The binder, an antibody Fv, covers a patch on a single-stranded DNA-binding protein from Bacillota: one face of a helix, with charged and aromatic side chains, and a neighbouring stretch of strand and loop.

Target: MNNVCMSGRLAVVPEIKITKSGKEVVNATIAINRNRKDANGARIADFFDFTVWGQTAEYLAKFADKGARIEISGALRQQKYTNVAGQIVYSVYIEVGSLEIIDYKENKENKAESKPASSDGPNYLTGAPVDIPDDGMPF

Starting design: VH: QVQLQQSGAELMKPGASVKISCKSTGYTFTDGRMEWIKQRPGHGLEWIGEIFTFNGATNYNEKFKGKATFTADTSSNTAYMQLSSLTFEDSAVYYCARVSYGDVPSSMAYWGQGTSVTVSS VL: DIVMTQSPSSLSASLGGRVTITCKASQDVKKFLGWYQHRPGKGPRLLIHYASILHPGIPSRFSGGGSGRDYSFNISNLEPEDIATYYCLQDLRTSTFGGGTKLEIK

Folding the sequences together gives this model.
């Protein structure tokens, strides 16, 4: 079982990119506050990279700004690449299955009434290459 | 095969409202977004806006905010556009178009046949 | 909002010839630009997406290119069925059609 669910804030401006196979993708970062403060009284946040595909990527990019409250669910994925020094680097990201924007970019824009299909995210990558998210902060 | 079937022509009076339907077959209705386009006689194509059918999120051209309202009914695989407070400038052919995800980058690959709306007194 | 300036507004060309249509965006649209054909009495048809990718089933005599704010569309070996109005469309966040180019073949 590999499943994560998170509620937090978008840490970057979401930007659609096209992969070599022609699929739309957004690589972004979710910021999640802990219920704790550090020794200086500042709020502690964790930053997790995530990838969203297809219509979910378009939805995120069209309706969310940096700082928007979002909810995501998906699976943890590991990606490996060789850096310019010839070293193998492992990175972890969330492959998002479903995403909801809580704070829409334009506060007065209302959703149309609809009855979307439940749980059937059309957004999973079917094996196409992905870019490694580069906007997250290391832990 | 993907098909978009629009409702028939409408003859309307100024001040009325009209609702145009766009029924989808041949794909999963919630996989993509529906676009709405206007063309007045002798004019070019004009984007009205879009609806993401999986969650109902809408994105309108500023010129059509307050004029057009989009809805979708997943139980009937049908998208709707309502035009309110009709004027003679609303006389046009209206298209729905489908953006599909998969084998091609997101584009309006599938188009309805068009619905003519004529506003006259 | 992004303004699309399409040139020229009309064209006349000979069969077998070549035409070029351009679109200029008011800001960078990052190749999120498509080209559409609208023949009289028919619905619009997608020709090219993502600035340069030919839609399946479209003849290779249609082509597109460009980046940033500046995009072009070409038809070579003009045929009688190419009589139509052609539109660019940017779809970065919202969407905007160009004003259109009416092509006539003499």

All structures and effects here come from structure prediction, and real binding may differ. Binder residues are marked HC (heavy chain) or LC (light chain), numbered sequentially along each; unmarked residues are the target's. The heavy chain meets the helix at Q55, E58, Y59, K62 and F63, while the light chain reaches E15, I16 and I18. Each mutant is built on and compared with the reference, the best design so far.

## Mutant 1

HC D31S + HC A57F + HC S106G is predicted to bind worse, with no reliable pose. In the reference, HC D31 grazes Q55, HC A57 sits against Y59 and F63, and HC S106 hydrogen-bonds to E58. Phenylalanine may crowd those rings, but the changes cannot be separated.

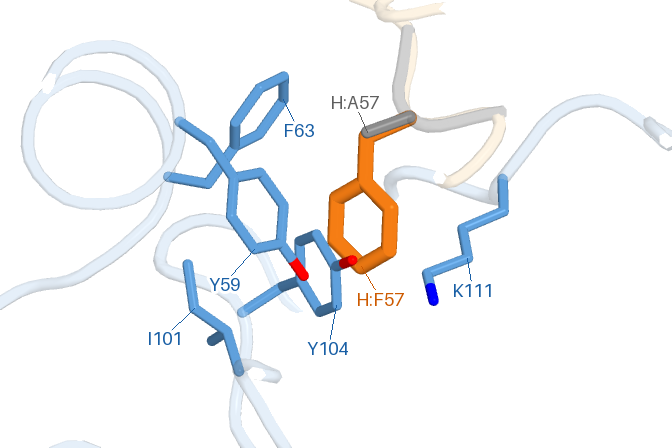
HC A57F overlaid on the reference pose near Y59 and F63, with the old side chain gray, the new one orange and target residues blue. Dashes in these pictures mark polar contacts in a single prediction; the text follows the consensus of the predictions, so the two can differ.

## Mutant 2

HC R33H + HC E50Q + LC R93D is predicted to bind far worse, and its placement is uncertain. The changes remove the salt bridges from HC R33 to E58 and from HC E50 to K62, and reverse a charge beside the A61 and K62 backbone. Lost charge pairing is a plausible cause.

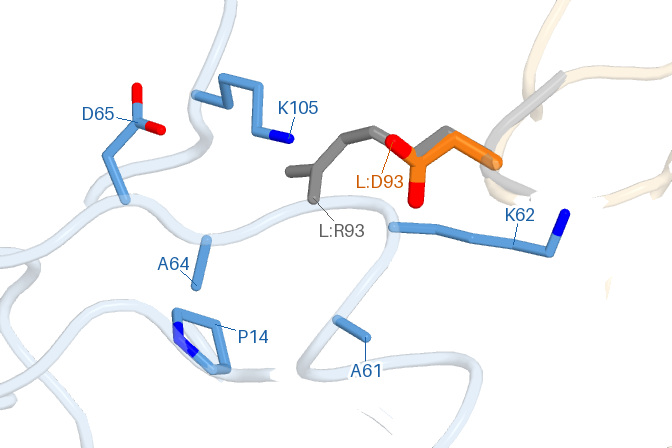
LC R93D overlaid on the reference pose near A61, K62 and K105.

## Mutant 3

With HC F52Y + HC F54M, predicted binding is far worse. In CDR-H2, HC F52 lay against E58, Y59, K62 and F63, and HC F54 against Q55 and Y59. Without a dependable pose, neither change can be singled out.

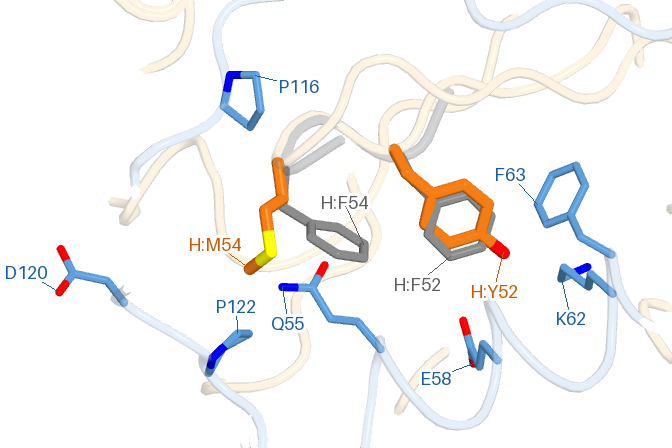
HC F52Y + HC F54M overlaid on the reference pose near Q55, E58, K62 and F63.

## Mutant 4

HC P105V + LC D91H is predicted to bind better and becomes the reference. In CDR-H3, proline rested on G22, whereas valine reaches I18, a suitable hydrophobic partner. LC 91 only brushes K62 before and after, so valine offers the more visible explanation, though it is not tested alone.

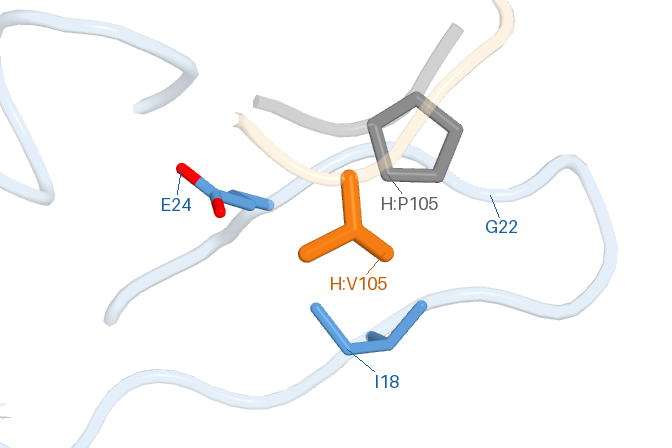
HC P105V with I18, G22 and E24.

## Mutant 5

HC R33T + LC K30E is predicted to bind far worse and yields no trustworthy pose. Threonine cannot replace the salt bridge to E58, and glutamate at LC 30 brings a like charge near E15, which the lysine only grazed. Either could hurt.

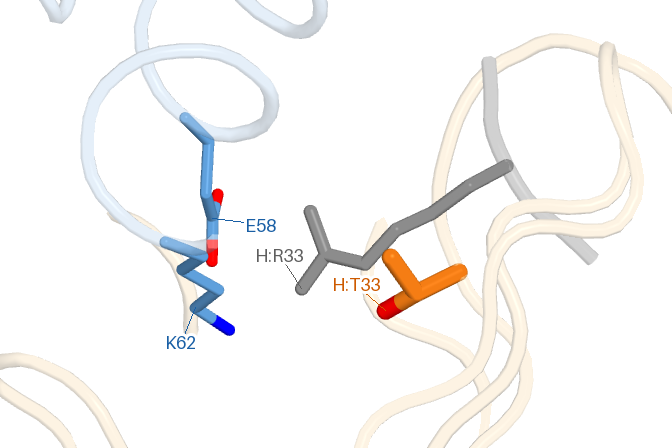
HC R33T with E58 and K62.

## Mutant 6

For HC N55Y + HC T58S, predicted binding is about the same, so the reference stays. Where asparagine skimmed Y59, tyrosine lies against Q55 and Y59 and hydrogen-bonds to T56. However, the pose shifts and HC F54 loses Q55 and Y59, suggesting that one ring merely replaces another. HC 58 remains marginal to F63.

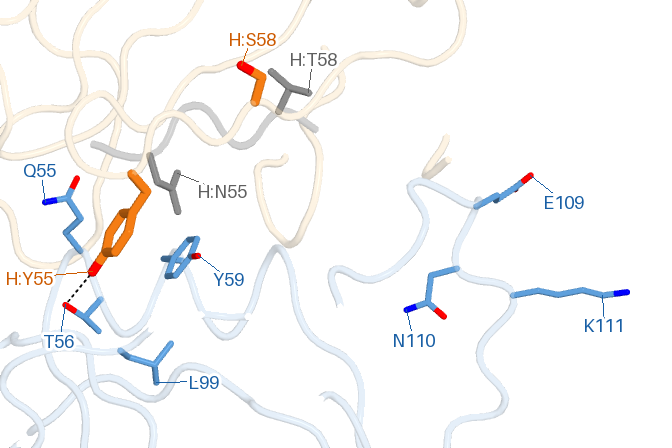
HC N55Y + HC T58S with Q55, T56 and Y59.

## Mutant 7

HC R33Y + HC G102N is predicted to bind far worse, with no convincing pose. Tyrosine gives up the charge pairing with E58, while asparagine adds a side chain where glycine passed lightly by G22 and K23. The recurring loss of HC R33 makes it the main suspect.

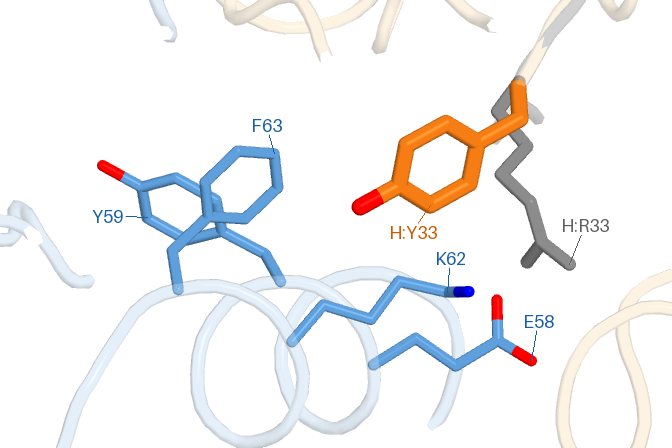
HC R33Y overlaid on the reference pose near E58 and K62.

## Mutant 8

HC F52Y + HC N55Y + HC T58A is predicted to bind better and is carried forward. HC Y52 keeps its packing with E58, K62 and F63, and its hydroxyl adds hydrogen bonds to E58 and K62. HC Y55 repeats its mutant 6 contacts as the pose shifts, HC F54 again lets go, and LC R93 loses its backbone bond to K62. The hydroxyl probably explains the advantage over mutant 6, although HC 58, still hardly touching F63, also differs.

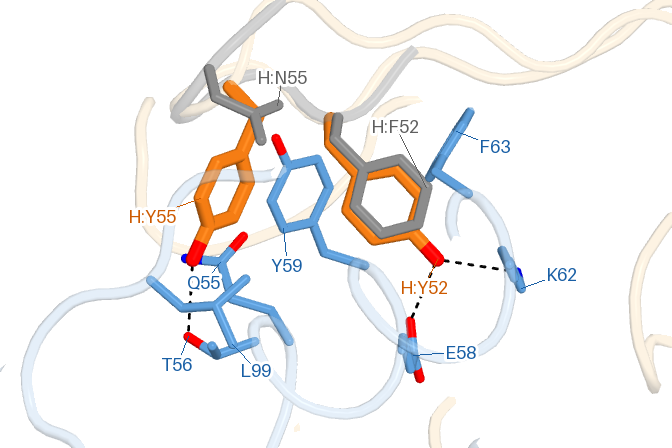
HC F52Y + HC N55Y with Q55, T56, E58, Y59, K62 and F63.

## Mutant 9

The prediction for HC Y52S + HC Y55T is far worse binding, without a credible pose. Both residues keep a hydroxyl but lose the rings that covered the helix from Q55 to F63, so reach and packing area appear to matter.

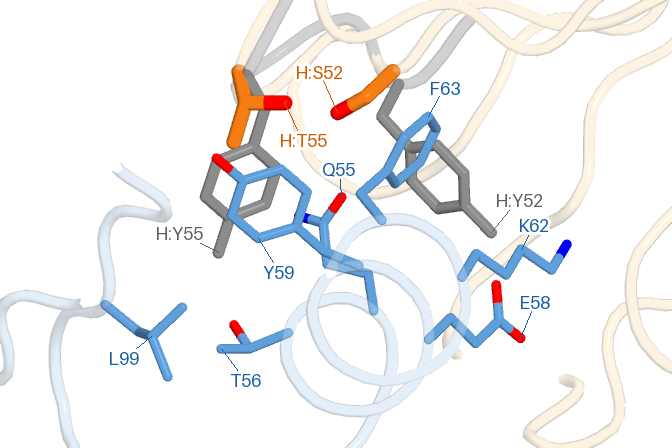
HC Y52S + HC Y55T overlaid on the reference pose near Q55, E58, Y59 and K62.

## Mutant 10

HC R33M alone is predicted to bind far worse, and the pose becomes unreliable. Methionine is long and flexible but cannot form the salt bridge to E58. That pairing evidently outweighs any repulsion between the arginine and nearby K62.

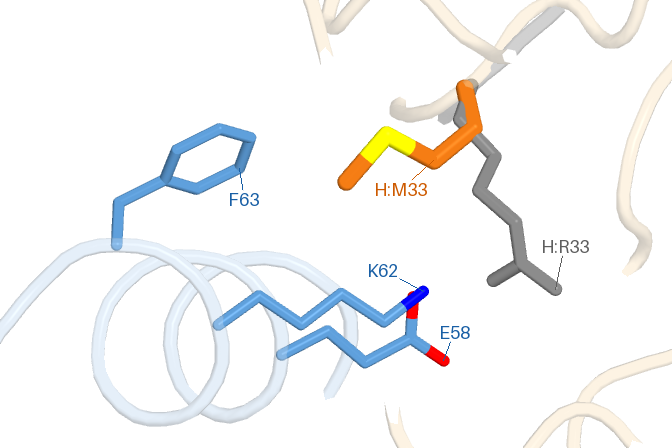
HC R33M overlaid on the reference pose near E58, K62 and F63.

## Mutant 11

LC Y50G is predicted to bind better and becomes the reference. The CDR-L2 tyrosine lay against I18, which glycine scarcely reaches. Yet HC V105 gains G22, LC F32 gains K17, and LC K30 hydrogen-bonds to the I16 backbone. Removing the ring seems to let its neighbours settle closer.

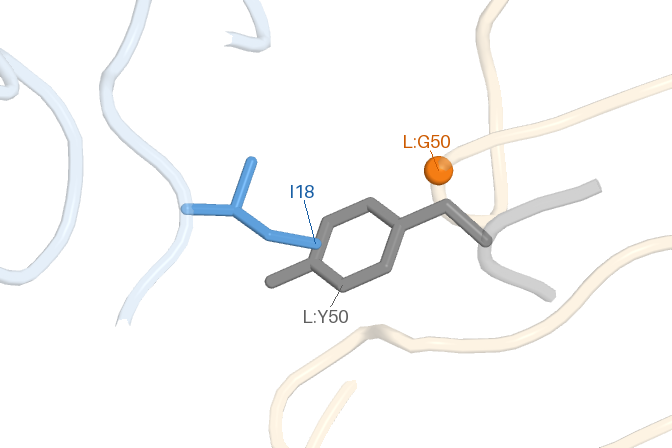
LC Y50G with I18.

## Mutant 12

HC Y55N + HC V104K + LC G50Y is predicted to bind far worse. Asparagine trades packing with Q55 and Y59 for a hydrogen bond to Y59, which HC F54 regains. HC 104 goes from grazing G22 to lying against K23, a like charge. LC Y50 returns to I18 and HC V105 loses I18, G22 and E24, consistent with the ring obstructing a close fit.

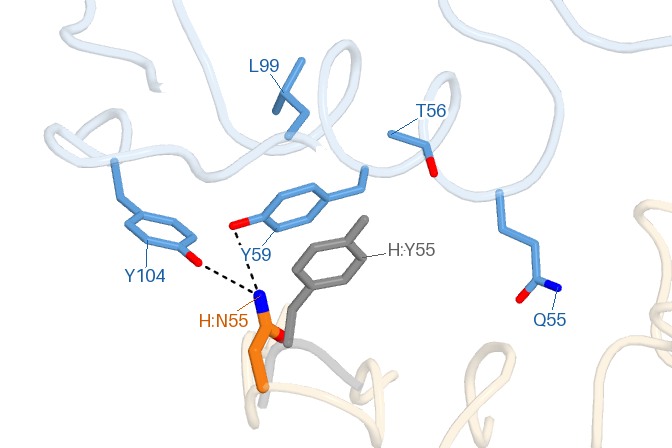
HC Y55N with Q55, T56 and Y59.

## Mutant 13

Predicted binding is worse for HC Y52N + HC A57M + HC V105N. HC N52 hydrogen-bonds to Q55 but gives up E58, K62 and F63, and HC N105 holds none of valine's contacts with I18, G22 and E24. The pose shifts, and HC N59 leaves F63. Methionine keeps Y59 and F63 and adds Y104, but this and other gains apparently do not compensate.

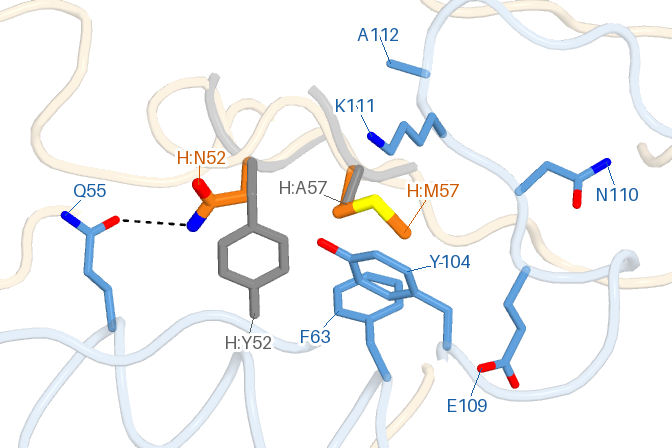
HC Y52N + HC A57M near Q55, F63 and Y104, with the old binder laid onto the new pose.

## Mutant 14

LC F32V is predicted to bind worse. In CDR-L1, the smaller valine keeps I16 and I18 but loses K17 and E24. HC V105 also slips off I18 and G22, and LC K30 loses its bond to I16, so the ring probably supports this whole patch.

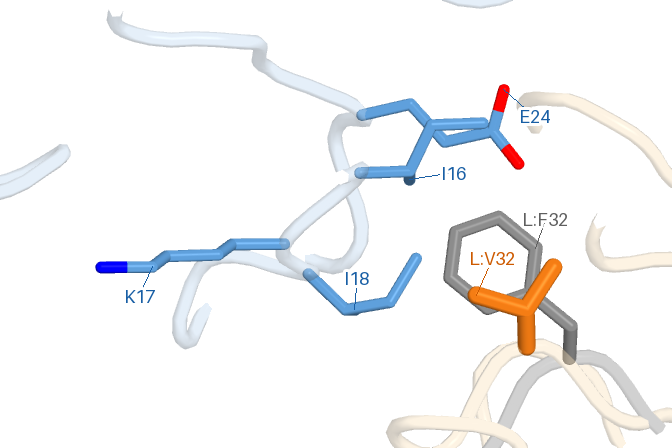
LC F32V with I16, K17, I18 and E24.

## Mutant 15

HC G32I + HC Y55L gives far worse predicted binding. Isoleucine, like glycine, only brushes Q55, while leucine keeps Y59 but loses Q55. The pose shifts, costing HC T30 its backbone bond to Q55, and HC Y52 its packing with E58 and bond to K62. Added bulk in CDR-H1 or the missing ring could be responsible.

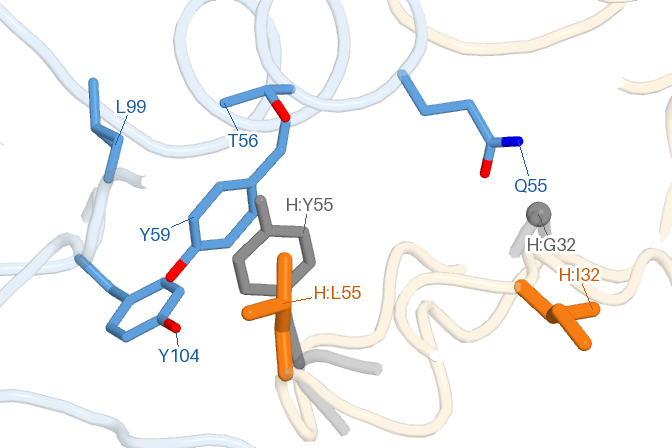
HC G32I + HC Y55L with Q55, T56 and Y59.

## Mutant 16

HC G32L + HC Y52N + HC S106T is predicted to bind far worse, with no dependable placement. It again enlarges the glycine beside Q55 and removes the tyrosine bonded to E58 and K62. It also adds a branch at HC 106, which only grazed E24. Their shares are unknown.

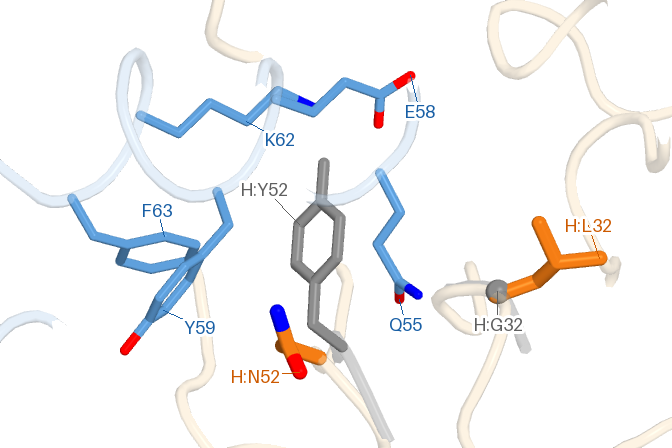
HC G32L + HC Y52N overlaid on the reference pose near Q55, E58 and K62.

## Mutant 17

HC D31S + HC S106G + LC V29I is predicted to bind better and is kept. HC S106 had already left E58, and glycine now makes a backbone hydrogen bond to E24, perhaps through added flexibility. HC 31 still skims Q55, and LC 29 has no lasting target contact. Both HC changes appeared in mutant 1, so that result may reflect HC A57F or the earlier background.

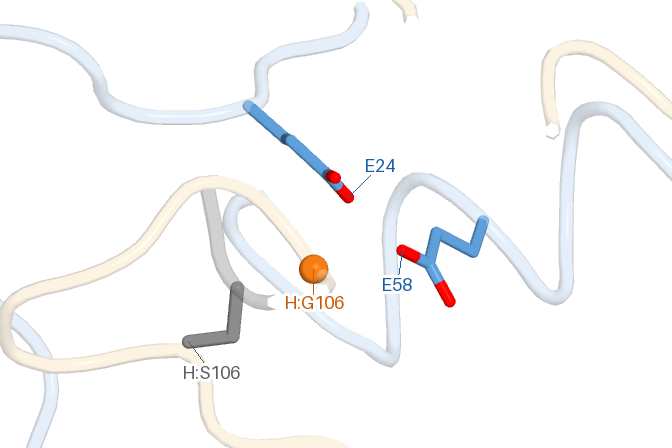
HC S106G near E24 and E58, with the old binder laid onto the new pose.

## What the predictions favor

Mutant 17 is the best design overall, predicted to bind far better than the start and with a confidently modelled interface. It carries HC D31S + HC F52Y + HC N55Y + HC T58A + HC P105V + HC S106G + LC V29I + LC Y50G + LC D91H.

Final design: VH: QVQLQQSGAELMKPGASVKISCKSTGYTFTSGRMEWIKQRPGHGLEWIGEIYTFYGAANYNEKFKGKATFTADTSSNTAYMQLSSLTFEDSAVYYCARVSYGDVVGSMAYWGQGTSVTVSS VL: DIVMTQSPSSLSASLGGRVTITCKASQDIKKFLGWYQHRPGKGPRLLIHGASILHPGIPSRFSGGGSGRDYSFNISNLEPEDIATYYCLQHLRTSTFGGGTKLEIK

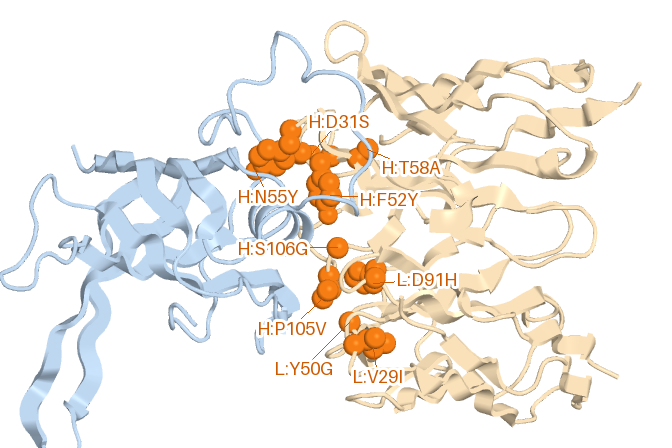
The final complex, with the target pale blue, the binder pale orange and side chains that differ from the start as orange spheres.

On the helix, the predictions favor arginine at HC 33 for E58, with glutamate retained at HC 50 for K62. They also favor tyrosines that both pack and hydrogen-bond: HC Y52 at E58, K62 and F63, and HC Y55 at Q55, T56 and Y59. HC Y101 contacts E58 too but is never varied.

Around I16, I18 and E24, they favor a close fit, with an aromatic ring at LC 32, a compact hydrophobic residue at HC 105, and glycine at LC 50 and probably HC 106.

The clearest things to avoid are losing the HC R33 charge, shrinking LC F32 and restoring tyrosine at LC 50. Smaller residues at HC 52 or HC 55, and larger ones at HC 32 or HC 57, also look unfavorable, though that evidence comes only from combined changes.